Reshaping a minibinder against the universal stress protein YxiE

The surface covered by the binder was a largely nonpolar patch, made of an exposed strand edge and the helices and loops around it. It belonged to universal stress protein YxiE isoform X1 from Nematostella vectensis, and the sequence may represent one domain of that protein. All structures and binding outcomes here were computational estimates, and none was measured.

The target sequence: METLNSVLFPIDGSRHSETAFDWFVEHLYRRGDHVIFVHVHHRLDNVRQLSGHESDEASECNEGDLREILKAAHIKSKPILSKFEAKCTKANIPFKALVKLGAPEKEICRCAAEENVTYVVMGSRGLGVFRRSILGSVSTRVLHKSSVPVMVVPPMDR

The starting binder, 64 residues long: MKYELFPIDQGDHLVLIFRKEGSKKKFVPVLALKRSKKLDPKKPIRFDSFAEVVEHIRELLRRA

Co-folded model of the target and the binder:
């Protein structure tokens, strides 16, 4: 009997994440595999955007502010995560979802280790600014830091 | 339609690009692996179908 996989799937609100997940389900998923979604909010952006501050003073957050920032992060992640959770529920795919604050590549690799995943699957593009390669900046950084295989699904036709 | 696998050596990592033959702009999935003695494709590999590409990817994931 083959060992079932645990797959970490970093997501954002882009169609690239959705396309990558649909591709994964069609081609790589095996019945009984477990999917772990992770949505990472960049720490600097999170503090400014989630706290409601328009300045860099957000670096002075206390414990109460951090809890509010985490609460706001979960609220912002909910509509993104629910799309993927619905896909899993409909297909009877076991899953869980994580929301993290920090540098995306660091948090993705940390989650992969903590959850003891078999491999990582992600889209090649997110909200990146520069696109001269087939790999986005986050996916490139994850490739270099990851101790497990990383599958990157580009936004092109099959 | 035929596909090909191009391995790119990145030191501690292998980056495997699966590409539809005859098209440099139409990439299929990219698989990056931490280099190990088990995973050392030195030459391009060709496939006659997409199903063969997927099966090869599954095998690499099992071995990694």
């Amino acid at each position: 009997m083959e060992t079932l996989n645990s797959v970490l799937f970093p997501i954002d609100g882009s169609r690239h994440s959705e396309t990558a997940f649909d591709w994964f389900v069609e081609h790589l998923y095996r019945r009984g595999d477990h999917v772990i979604f992770v949505h990472v909010h960049h720490r600097l952006d999170n503090v400014r955007q989630l706290s409601g501050h328009e300045s860099d003073e957000a670096s002075e957050c206390n414990e109460g502010d951090l809890r509010e920032i985490l609460k706001a992060a979960h609220i912002k992640s909910k509509p993104i995560l629910s799309k993927f959770e619905a896909k899993c529920t409909k297909a009877n795919i076991p899953f869980k979802a994580l929301v993290k604050l920090g540098a995306p590549e660091k948090e993705i690799c940390r989650c992969a280790a903590e959850e003891n995943v078999t491999y990582v699957v992600m889209g090649s593009r997110g909200l990146g600014v520069f696109r001269r390669s087939i790999l986005g900046s986050v996916s490139t950084r994850v490739l270099h830091k990851s101790s497990v295989p990383v599958m990157v699904v580009p936004p092109m036709d099959r | 339609m035929k596909y090909e696998l191009f391995p790119i050596d990145q030191g501690d990592h292998l980056v495997l690009i699966f590409r539809k033959e005859g098209s440099k702009k139409k990439f299929v999935p990219v698989l990056a692996l931490k280099r190990s003695k088990k995973l050392d494709p030195k030459k391009p590999i060709r496939f006659d179908s997409f199903a063969e590409v997927v099966e090869h990817i599954r095998e690499l994931l099992r071995r990694a």

At the outset, binder Val30 and Ala32, in its third strand, made backbone hydrogen bonds to target Val152 and Val150. The binder's helix lay across target Trp23, His27, Leu28, Tyr119, Pro149 and Met151. Each round made substitutions in the template, meaning the best binder so far, and was judged against it.

In round one, introducing alanine in place of Arg62 left the predicted affinity about the same. This helix arginine had sat near target Arg30, positive beside positive. Alanine removed that pairing but made no steady contact, and binder Ala64 lost touch with target Pro149. Relieving the like charges brought no net benefit, so the template stayed.

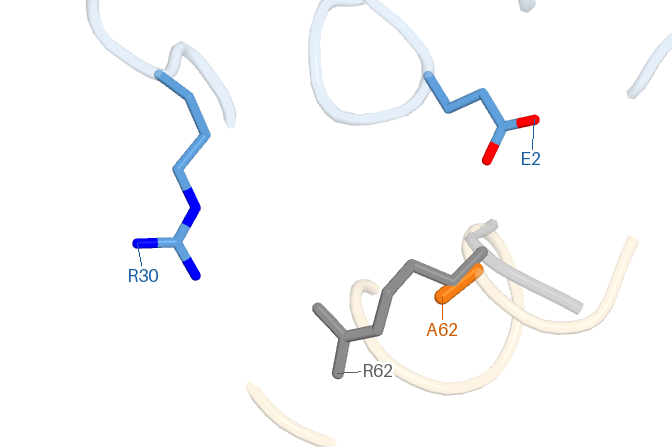
Alanine in place of binder Arg62 near target Glu2 and Arg30, with the old side chain gray, the new one orange and target residues blue. These views use one predicted model apiece and draw its polar contacts as dashes; the text goes by what most predictions agree on, which may be fewer bonds.

In round two, isoleucine in place of Leu33 had no clear effect on predicted binding. Both side chains rested against target Pro149 from the third strand, which suggested that this contact was indifferent to where the side chain branched. Leucine was kept.

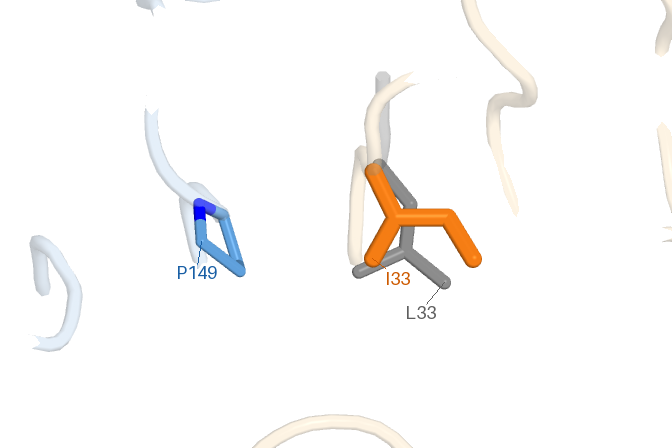
Isoleucine in place of binder Leu33, beside target Pro149.

Round three's binder carried arginine in place of His13, serine in place of Val28, leucine in place of Pro29 and serine in place of Ala32, and it outperformed the template in predicted binding. The pose shifted. Arg13 kept the histidine's hydrogen bond to the backbone of target Leu143, added one to the Ser146 backbone and lay against His144. Ser32 also bonded to the Leu143 backbone. Leu29 reached beyond target Trp23 to Val153 and Pro154, while position 28 stayed peripheral. Donors suit the exposed carbonyls at a helix end, and leucine suits a nonpolar hollow, but the credit could not be divided. All four were carried forward.

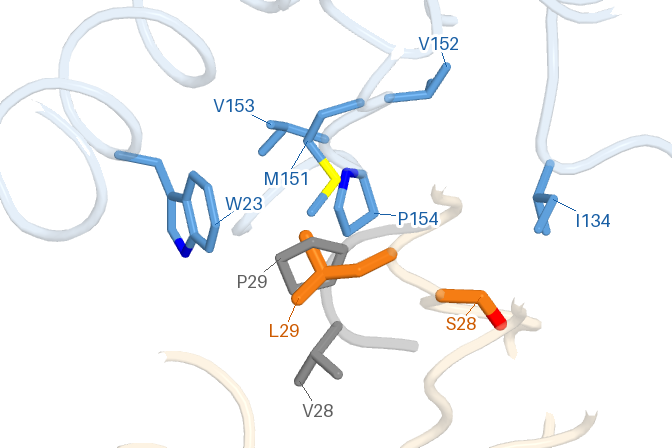
Leucine in place of binder Pro29 and serine in place of Val28, with target Trp23, Ile134 and Met151 through Pro154.

Had round four's aspartate in place of Phe50 and leucine in place of Ile57 been adopted, the target would have been held more weakly, by prediction. Phe50 had lain against the rings of target Trp23 and His27, where the short, charged aspartate found no steady partner. Leu57 still met target Met151, while binder Arg13 lost its packing with target His144. The missing ring was a plausible cause, though it was not tested alone.

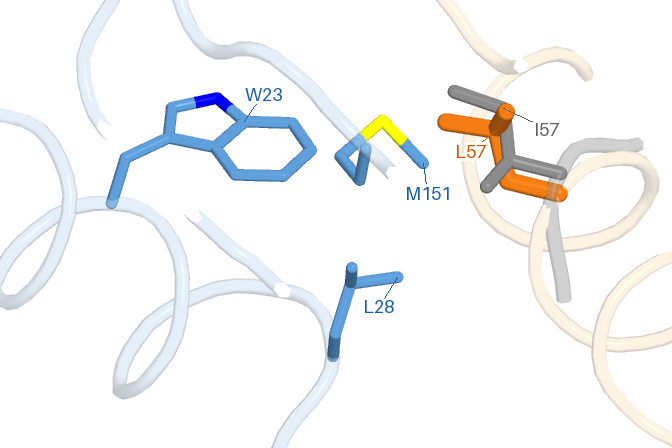
Leucine in place of binder Ile57, with target Trp23, Leu28 and Met151.

Round five introduced leucine in place of Lys26, valine in place of Phe50, glutamine in place of Val54 and tyrosine in place of Leu61, and the predicted affinity fell sharply. No reliable arrangement of the complex emerged, so new contacts could not be read. Lys26 had touched target Ile134, and the helix residues had covered Trp23, His27, Tyr119 and Pro149. Changing size and polarity along that face may have spoiled its fit.

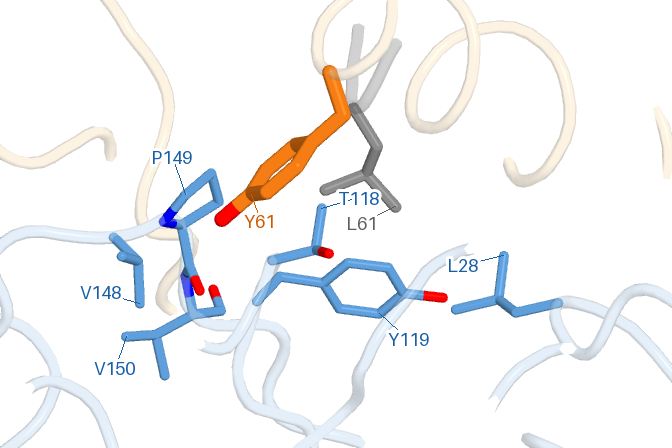
Tyrosine in place of binder Leu61, laid onto the earlier design's pose, with target Leu28, Tyr119 and Val148 through Val150.

In round six, glutamate in place of Phe27 had a favorable effect on predicted binding. Both versions of this loop residue only grazed target Pro154, and binder Val30 lost a contact with target Leu143, so the contacts did not explain the gain. A charged group may simply have suited an exposed position better. Glu27 joined the template.

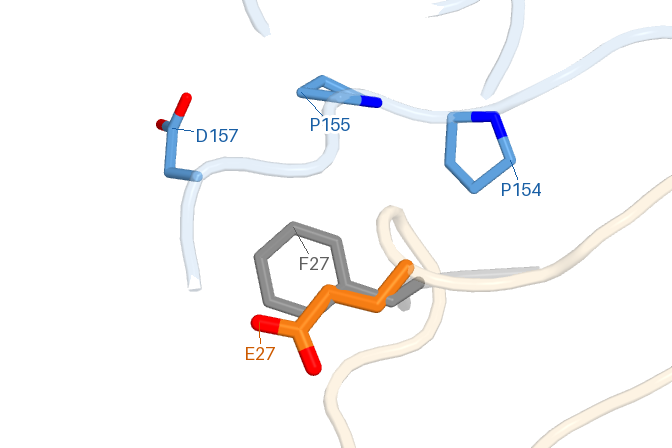
Glutamate in place of binder Phe27, near target Pro154, Pro155 and Asp157.

Round seven's binder, with isoleucine in place of Lys2, lysine in place of Leu31, glutamate in place of Lys34 and leucine in place of Phe50, fell far short of the template in predicted binding. It took a different pose, in which none of the four held a steady contact. Positions 2 and 34 had had none before, but Leu31 had met target Met151, and Phe50 had met Trp23 and His27. Burying a charge against methionine is costly, making Lys31 a reasonable suspect.

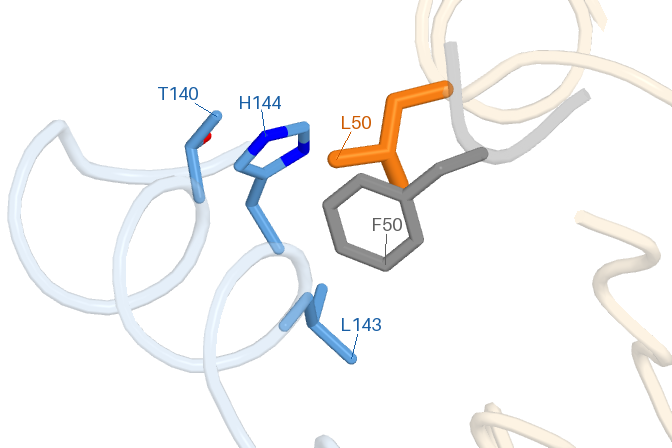
Leucine in place of binder Phe50, with the old binder laid onto the new pose, near target Thr140, Leu143 and His144.

With round eight's valine in place of Ile57, the target was expected to be held more weakly. Both residues reached target Met151 from the helix. Valine is one carbon smaller, so it probably filled the space less well. This lone substitution showed that keeping a contact need not preserve its value.

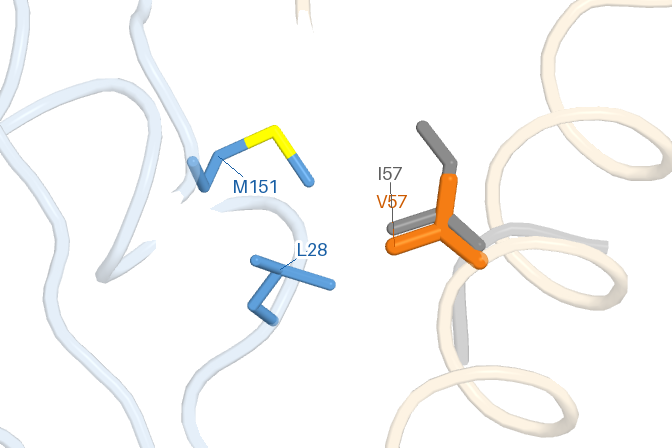
Valine in place of binder Ile57, with target Leu28 and Met151.

In round nine, introducing valine in place of Gln10, tyrosine in place of Val30, leucine in place of Val54 and methionine in place of Leu61 lowered the predicted affinity. Tyr30 spread from target Ile134 to Leu135 and Leu143, Leu54 added Trp23 to its His27 contact, and Met61 traded Leu28 and Pro149 for Met151. But Val10 could not make the glutamine's hydrogen bond to target His144, and binder Arg13 lost its bond to the Leu143 backbone. The added nonpolar bulk apparently did not offset the losses.

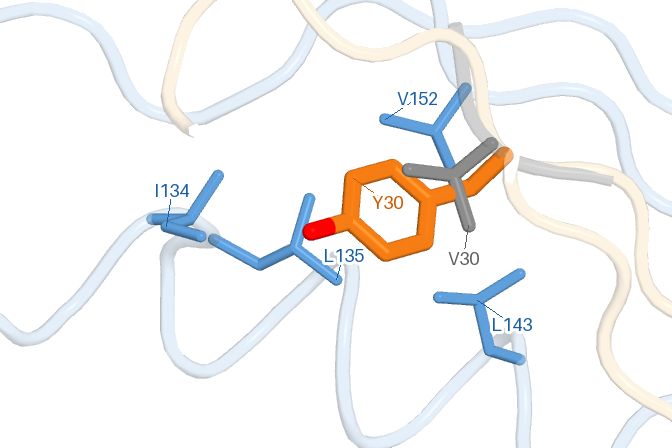
Tyrosine in place of binder Val30, with target Ile134, Leu135, Leu143 and Val152.

Round ten combined glutamate in place of Gln10, arginine in place of Lys20, glutamate in place of Lys26 and proline in place of Lys34, and the predicted effect was favorable. Glu10 preserved the hydrogen bond to target His144. Pro34 settled against target Val148 and Pro149, where lysine had made no steady contact. Glu26 brushed the target loop around Leu127 and Ile134, and position 20 remained free. The proline's new nonpolar contact offered one possible explanation, and all four entered the template.

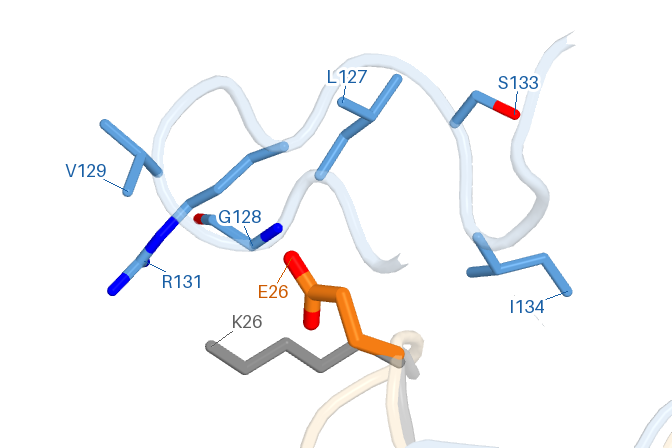
Glutamate in place of binder Lys26, beside target Leu127, Gly128, Val129, Arg131, Ser133 and Ile134.

Round eleven's binder, carrying valine in place of Leu33 and glutamate in place of His56, was predicted to bind better than the template. Valine gave up the contact with target Pro149, and helix position 56 had no steady partner before or after. The contacts did not account for the improvement, although valine's preference for strands might have helped. Both substitutions were retained.

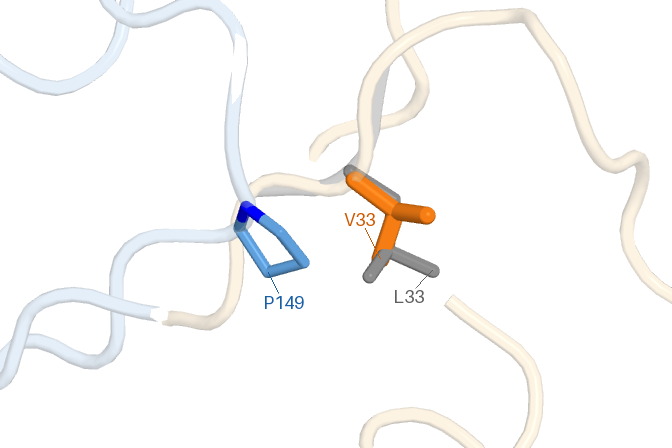
Valine in place of binder Leu33, near target Pro149.

Round twelve brought isoleucine in place of Glu10, valine in place of Ile17, lysine in place of Arg20 and lysine in place of Leu31, and the modelled hold on the target became far weaker. The complex had no dependable structure. Previously, Ile17 had skimmed target Ile134, and Arg20 had sat near target Arg158. Isoleucine could not supply Glu10's hydrogen bond to target His144, and lysine again replaced the leucine facing Met151. That repetition strengthened the suspicion of Lys31 without isolating it.

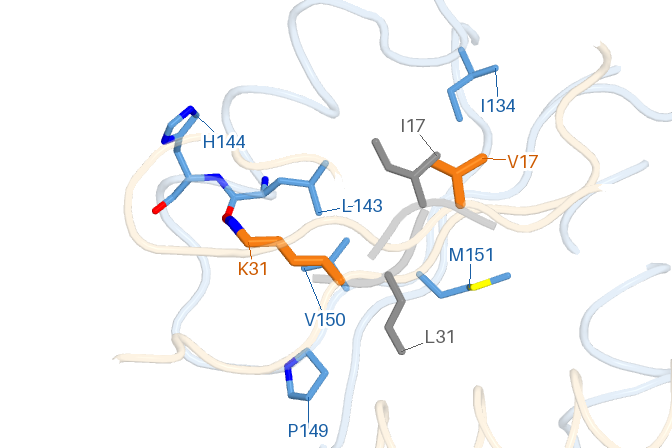
Lysine in place of binder Leu31 and valine in place of Ile17, with target Ile134, Leu143, His144 and Pro149 through Met151.

In round thirteen, introducing valine in place of Leu16 and glycine in place of Lys24 reduced the predicted affinity. Neither position, in the second strand and a loop respectively, held the target before or after. Binder Phe6 and Val15 gained contacts with target Arg132 and Phe130, and binder Glu10 formed a salt bridge with target Arg131. These additions left the decline unexplained.

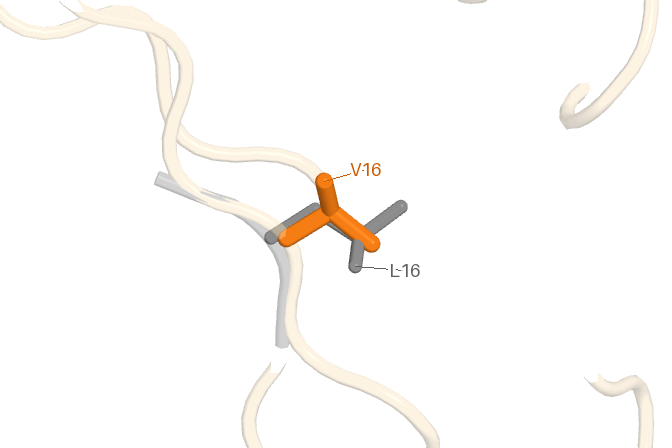
Valine in place of binder Leu16, with no target residue close enough to be drawn.

In round fourteen, leucine in place of Pro41 and methionine in place of Phe50 had a roughly neutral effect on predicted binding. Loop position 41 stayed out of contact. Met50 only brushed target Trp23 and His27, while binder Ile57 and Arg58 gained contacts with target Leu28 and Arg30. An aromatic ring at position 50 was evidently not indispensable, but the template was left unchanged.

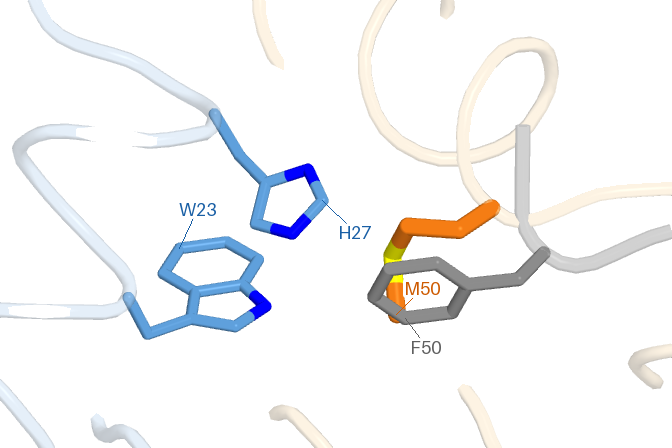
Methionine in place of binder Phe50, with target Trp23 and His27.

Round fifteen's binder had glutamine in place of Arg20, isoleucine in place of Lys25, valine in place of Leu29 and leucine in place of Arg58, and it trailed the template badly in predicted binding. It moved to another surface, around target Leu66, Leu70, Leu81 and Leu101. Gone were Leu29's contacts with target Trp23, Met151, Val153 and Pro154, Lys25's with Ile134, and Arg58's hydrogen bond to the His27 backbone. Weakening several anchors together probably outweighed any benefit from removing the charge near target Arg158.

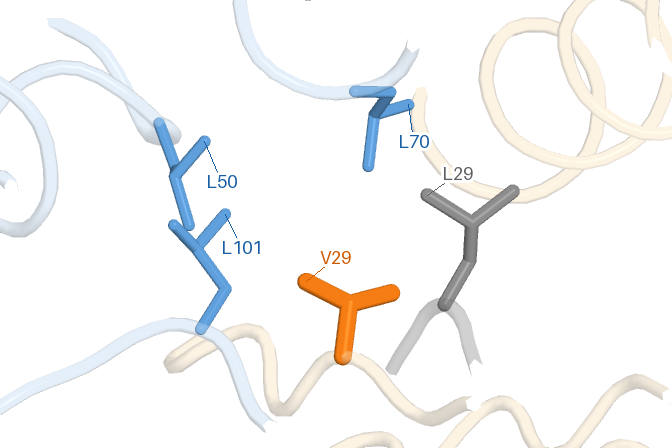
Valine in place of binder Leu29, with the old binder laid onto the new pose, near target Leu50, Leu70 and Leu101.

Adopting round sixteen's glutamate in place of Arg13 would have loosened the predicted grip on the target. Arginine had bonded to the backbone of target Leu143, His144 and Ser146, whereas glutamate merely skirted Leu143 and His144. Binder Ser32 also lost its bond to the Leu143 backbone. A carboxylate cannot donate to carbonyls and is disfavored at a helix's negative end, which likely explained the loss.

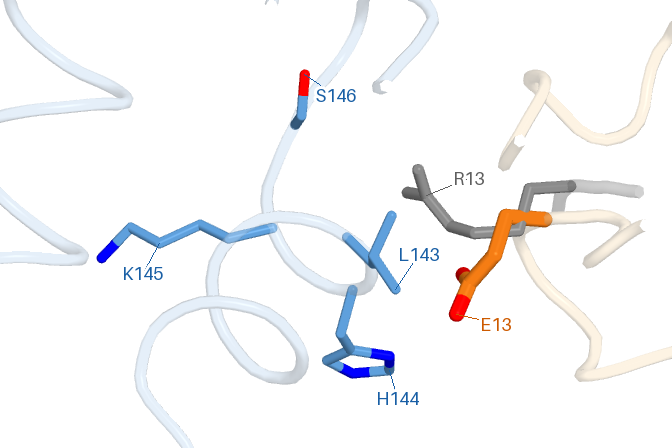
Glutamate in place of binder Arg13, with target Leu143, His144, Lys145 and Ser146.

In round seventeen, introducing histidine in place of Glu10 and threonine in place of Ile57 greatly lowered the predicted affinity. His10 lost hold of target His144, as did binder Arg13, which gained a bond to the target Val148 backbone. Thr57 touched target Leu28 and Met151, but brought a smaller, polar side chain into nonpolar surroundings. Either substitution could have contributed.

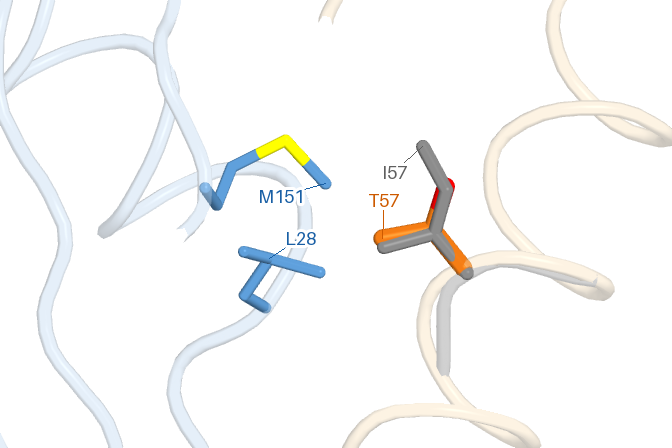
Threonine in place of binder Ile57, with target Leu28 and Met151.

In round eighteen, lysine in place of Glu26, proline in place of Val30, arginine in place of Phe50 and histidine in place of Arg62 had a strongly unfavorable predicted effect. The pose shifted, Lys26 let go of target Leu127, and Arg50 only skimmed Trp23 and Met156. Pro30 retained backbone bonding to target Val152, although proline has no amide hydrogen and fits strand pairing poorly. His62 and the binder's tail gained contacts around target Thr3 and Asn5, while binder Arg13, Lys25 and Pro34 lost some of theirs. The new peripheral contacts seemed a poor exchange.

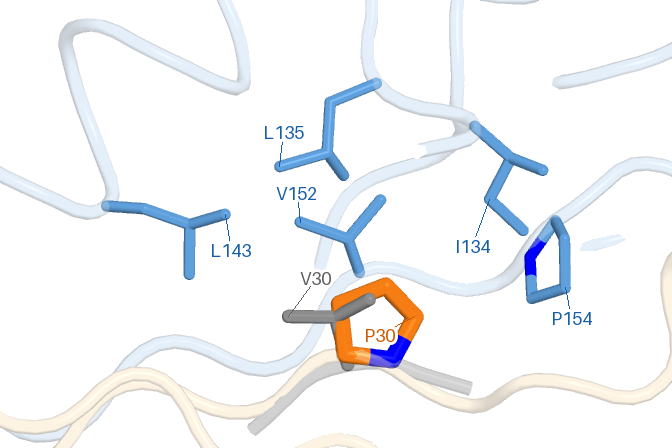
Proline in place of binder Val30, with target Ile134, Leu135, Leu143, Val152 and Pro154.

Round nineteen's binder, carrying glycine in place of Lys24 and leucine in place of Pro41, roughly matched the template in predicted binding. Neither loop position engaged the target before or after, though binder Lys25 slipped off target Ile134. Since Gly24 was tolerated here, Val16 became the likelier cause of round thirteen's decline, perhaps through the binder's own fold. The template stayed.

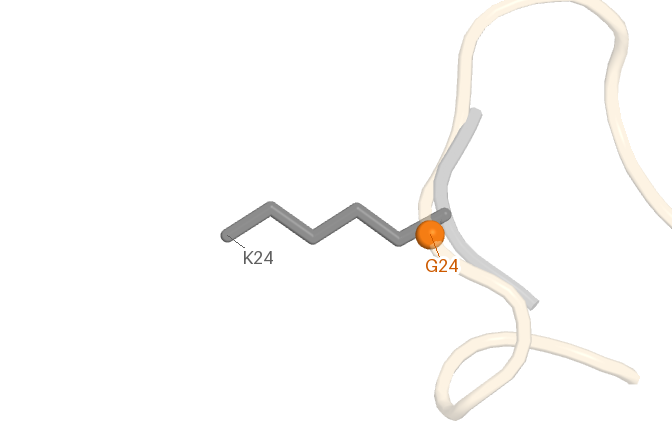
Glycine in place of binder Lys24, with no target residue close enough to be drawn.

The best design overall was the one from round eleven, which held the substitutions of rounds three, six, ten and eleven. It had a confidently modelled interface and was predicted to bind far better than the starting binder.

Its sequence: MKYELFPIDEGDRLVLIFRREGSKKEESLVLSVPRSKKLDPKKPIRFDSFAEVVEEIRELLRRA

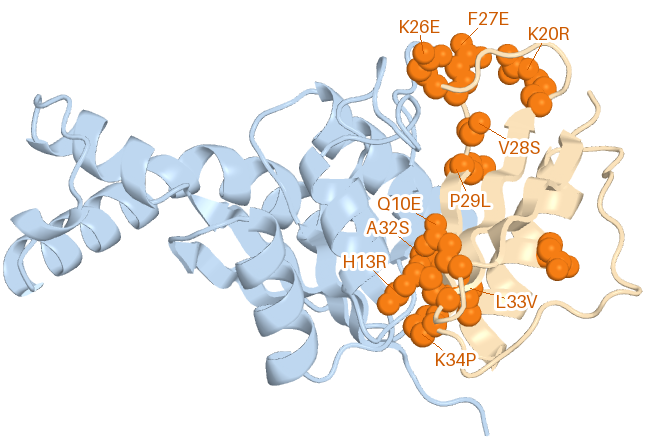
The whole final complex, with the target pale blue, the binder pale orange and side chains that differ from the start as orange spheres.

Taken together, the predictions favored a binder strand paired with target Val150 and Val152 through Ser32 and Val30, with nonpolar side chains covering the patch around it. Binder Leu29 lay against target Trp23, Met151, Val153 and Pro154, Leu31 against Met151, and Pro34 beside Pro149. On the binder's helix, they favored isoleucine over smaller residues at 57, accepted phenylalanine or methionine at 50, and retained Val54 and Leu61 against target His27 and Tyr119.

At the polar rim, they favored donors for the target's backbone, above all binder Arg13 near Leu143 through Ser146, supported by Ser32 and by Arg58 at target His27. Glutamate or glutamine at binder position 10 supplied a partner for target His144, and glutamate suited the exposed position 27. The clearest things to avoid were an acid at binder position 13 and valine at 57. Less certainly, since the evidence came from combined substitutions, the predictions disfavored charges at 31 or 50, and new contacts gained at the expense of the hydrogen bonds around target Leu143 and His144.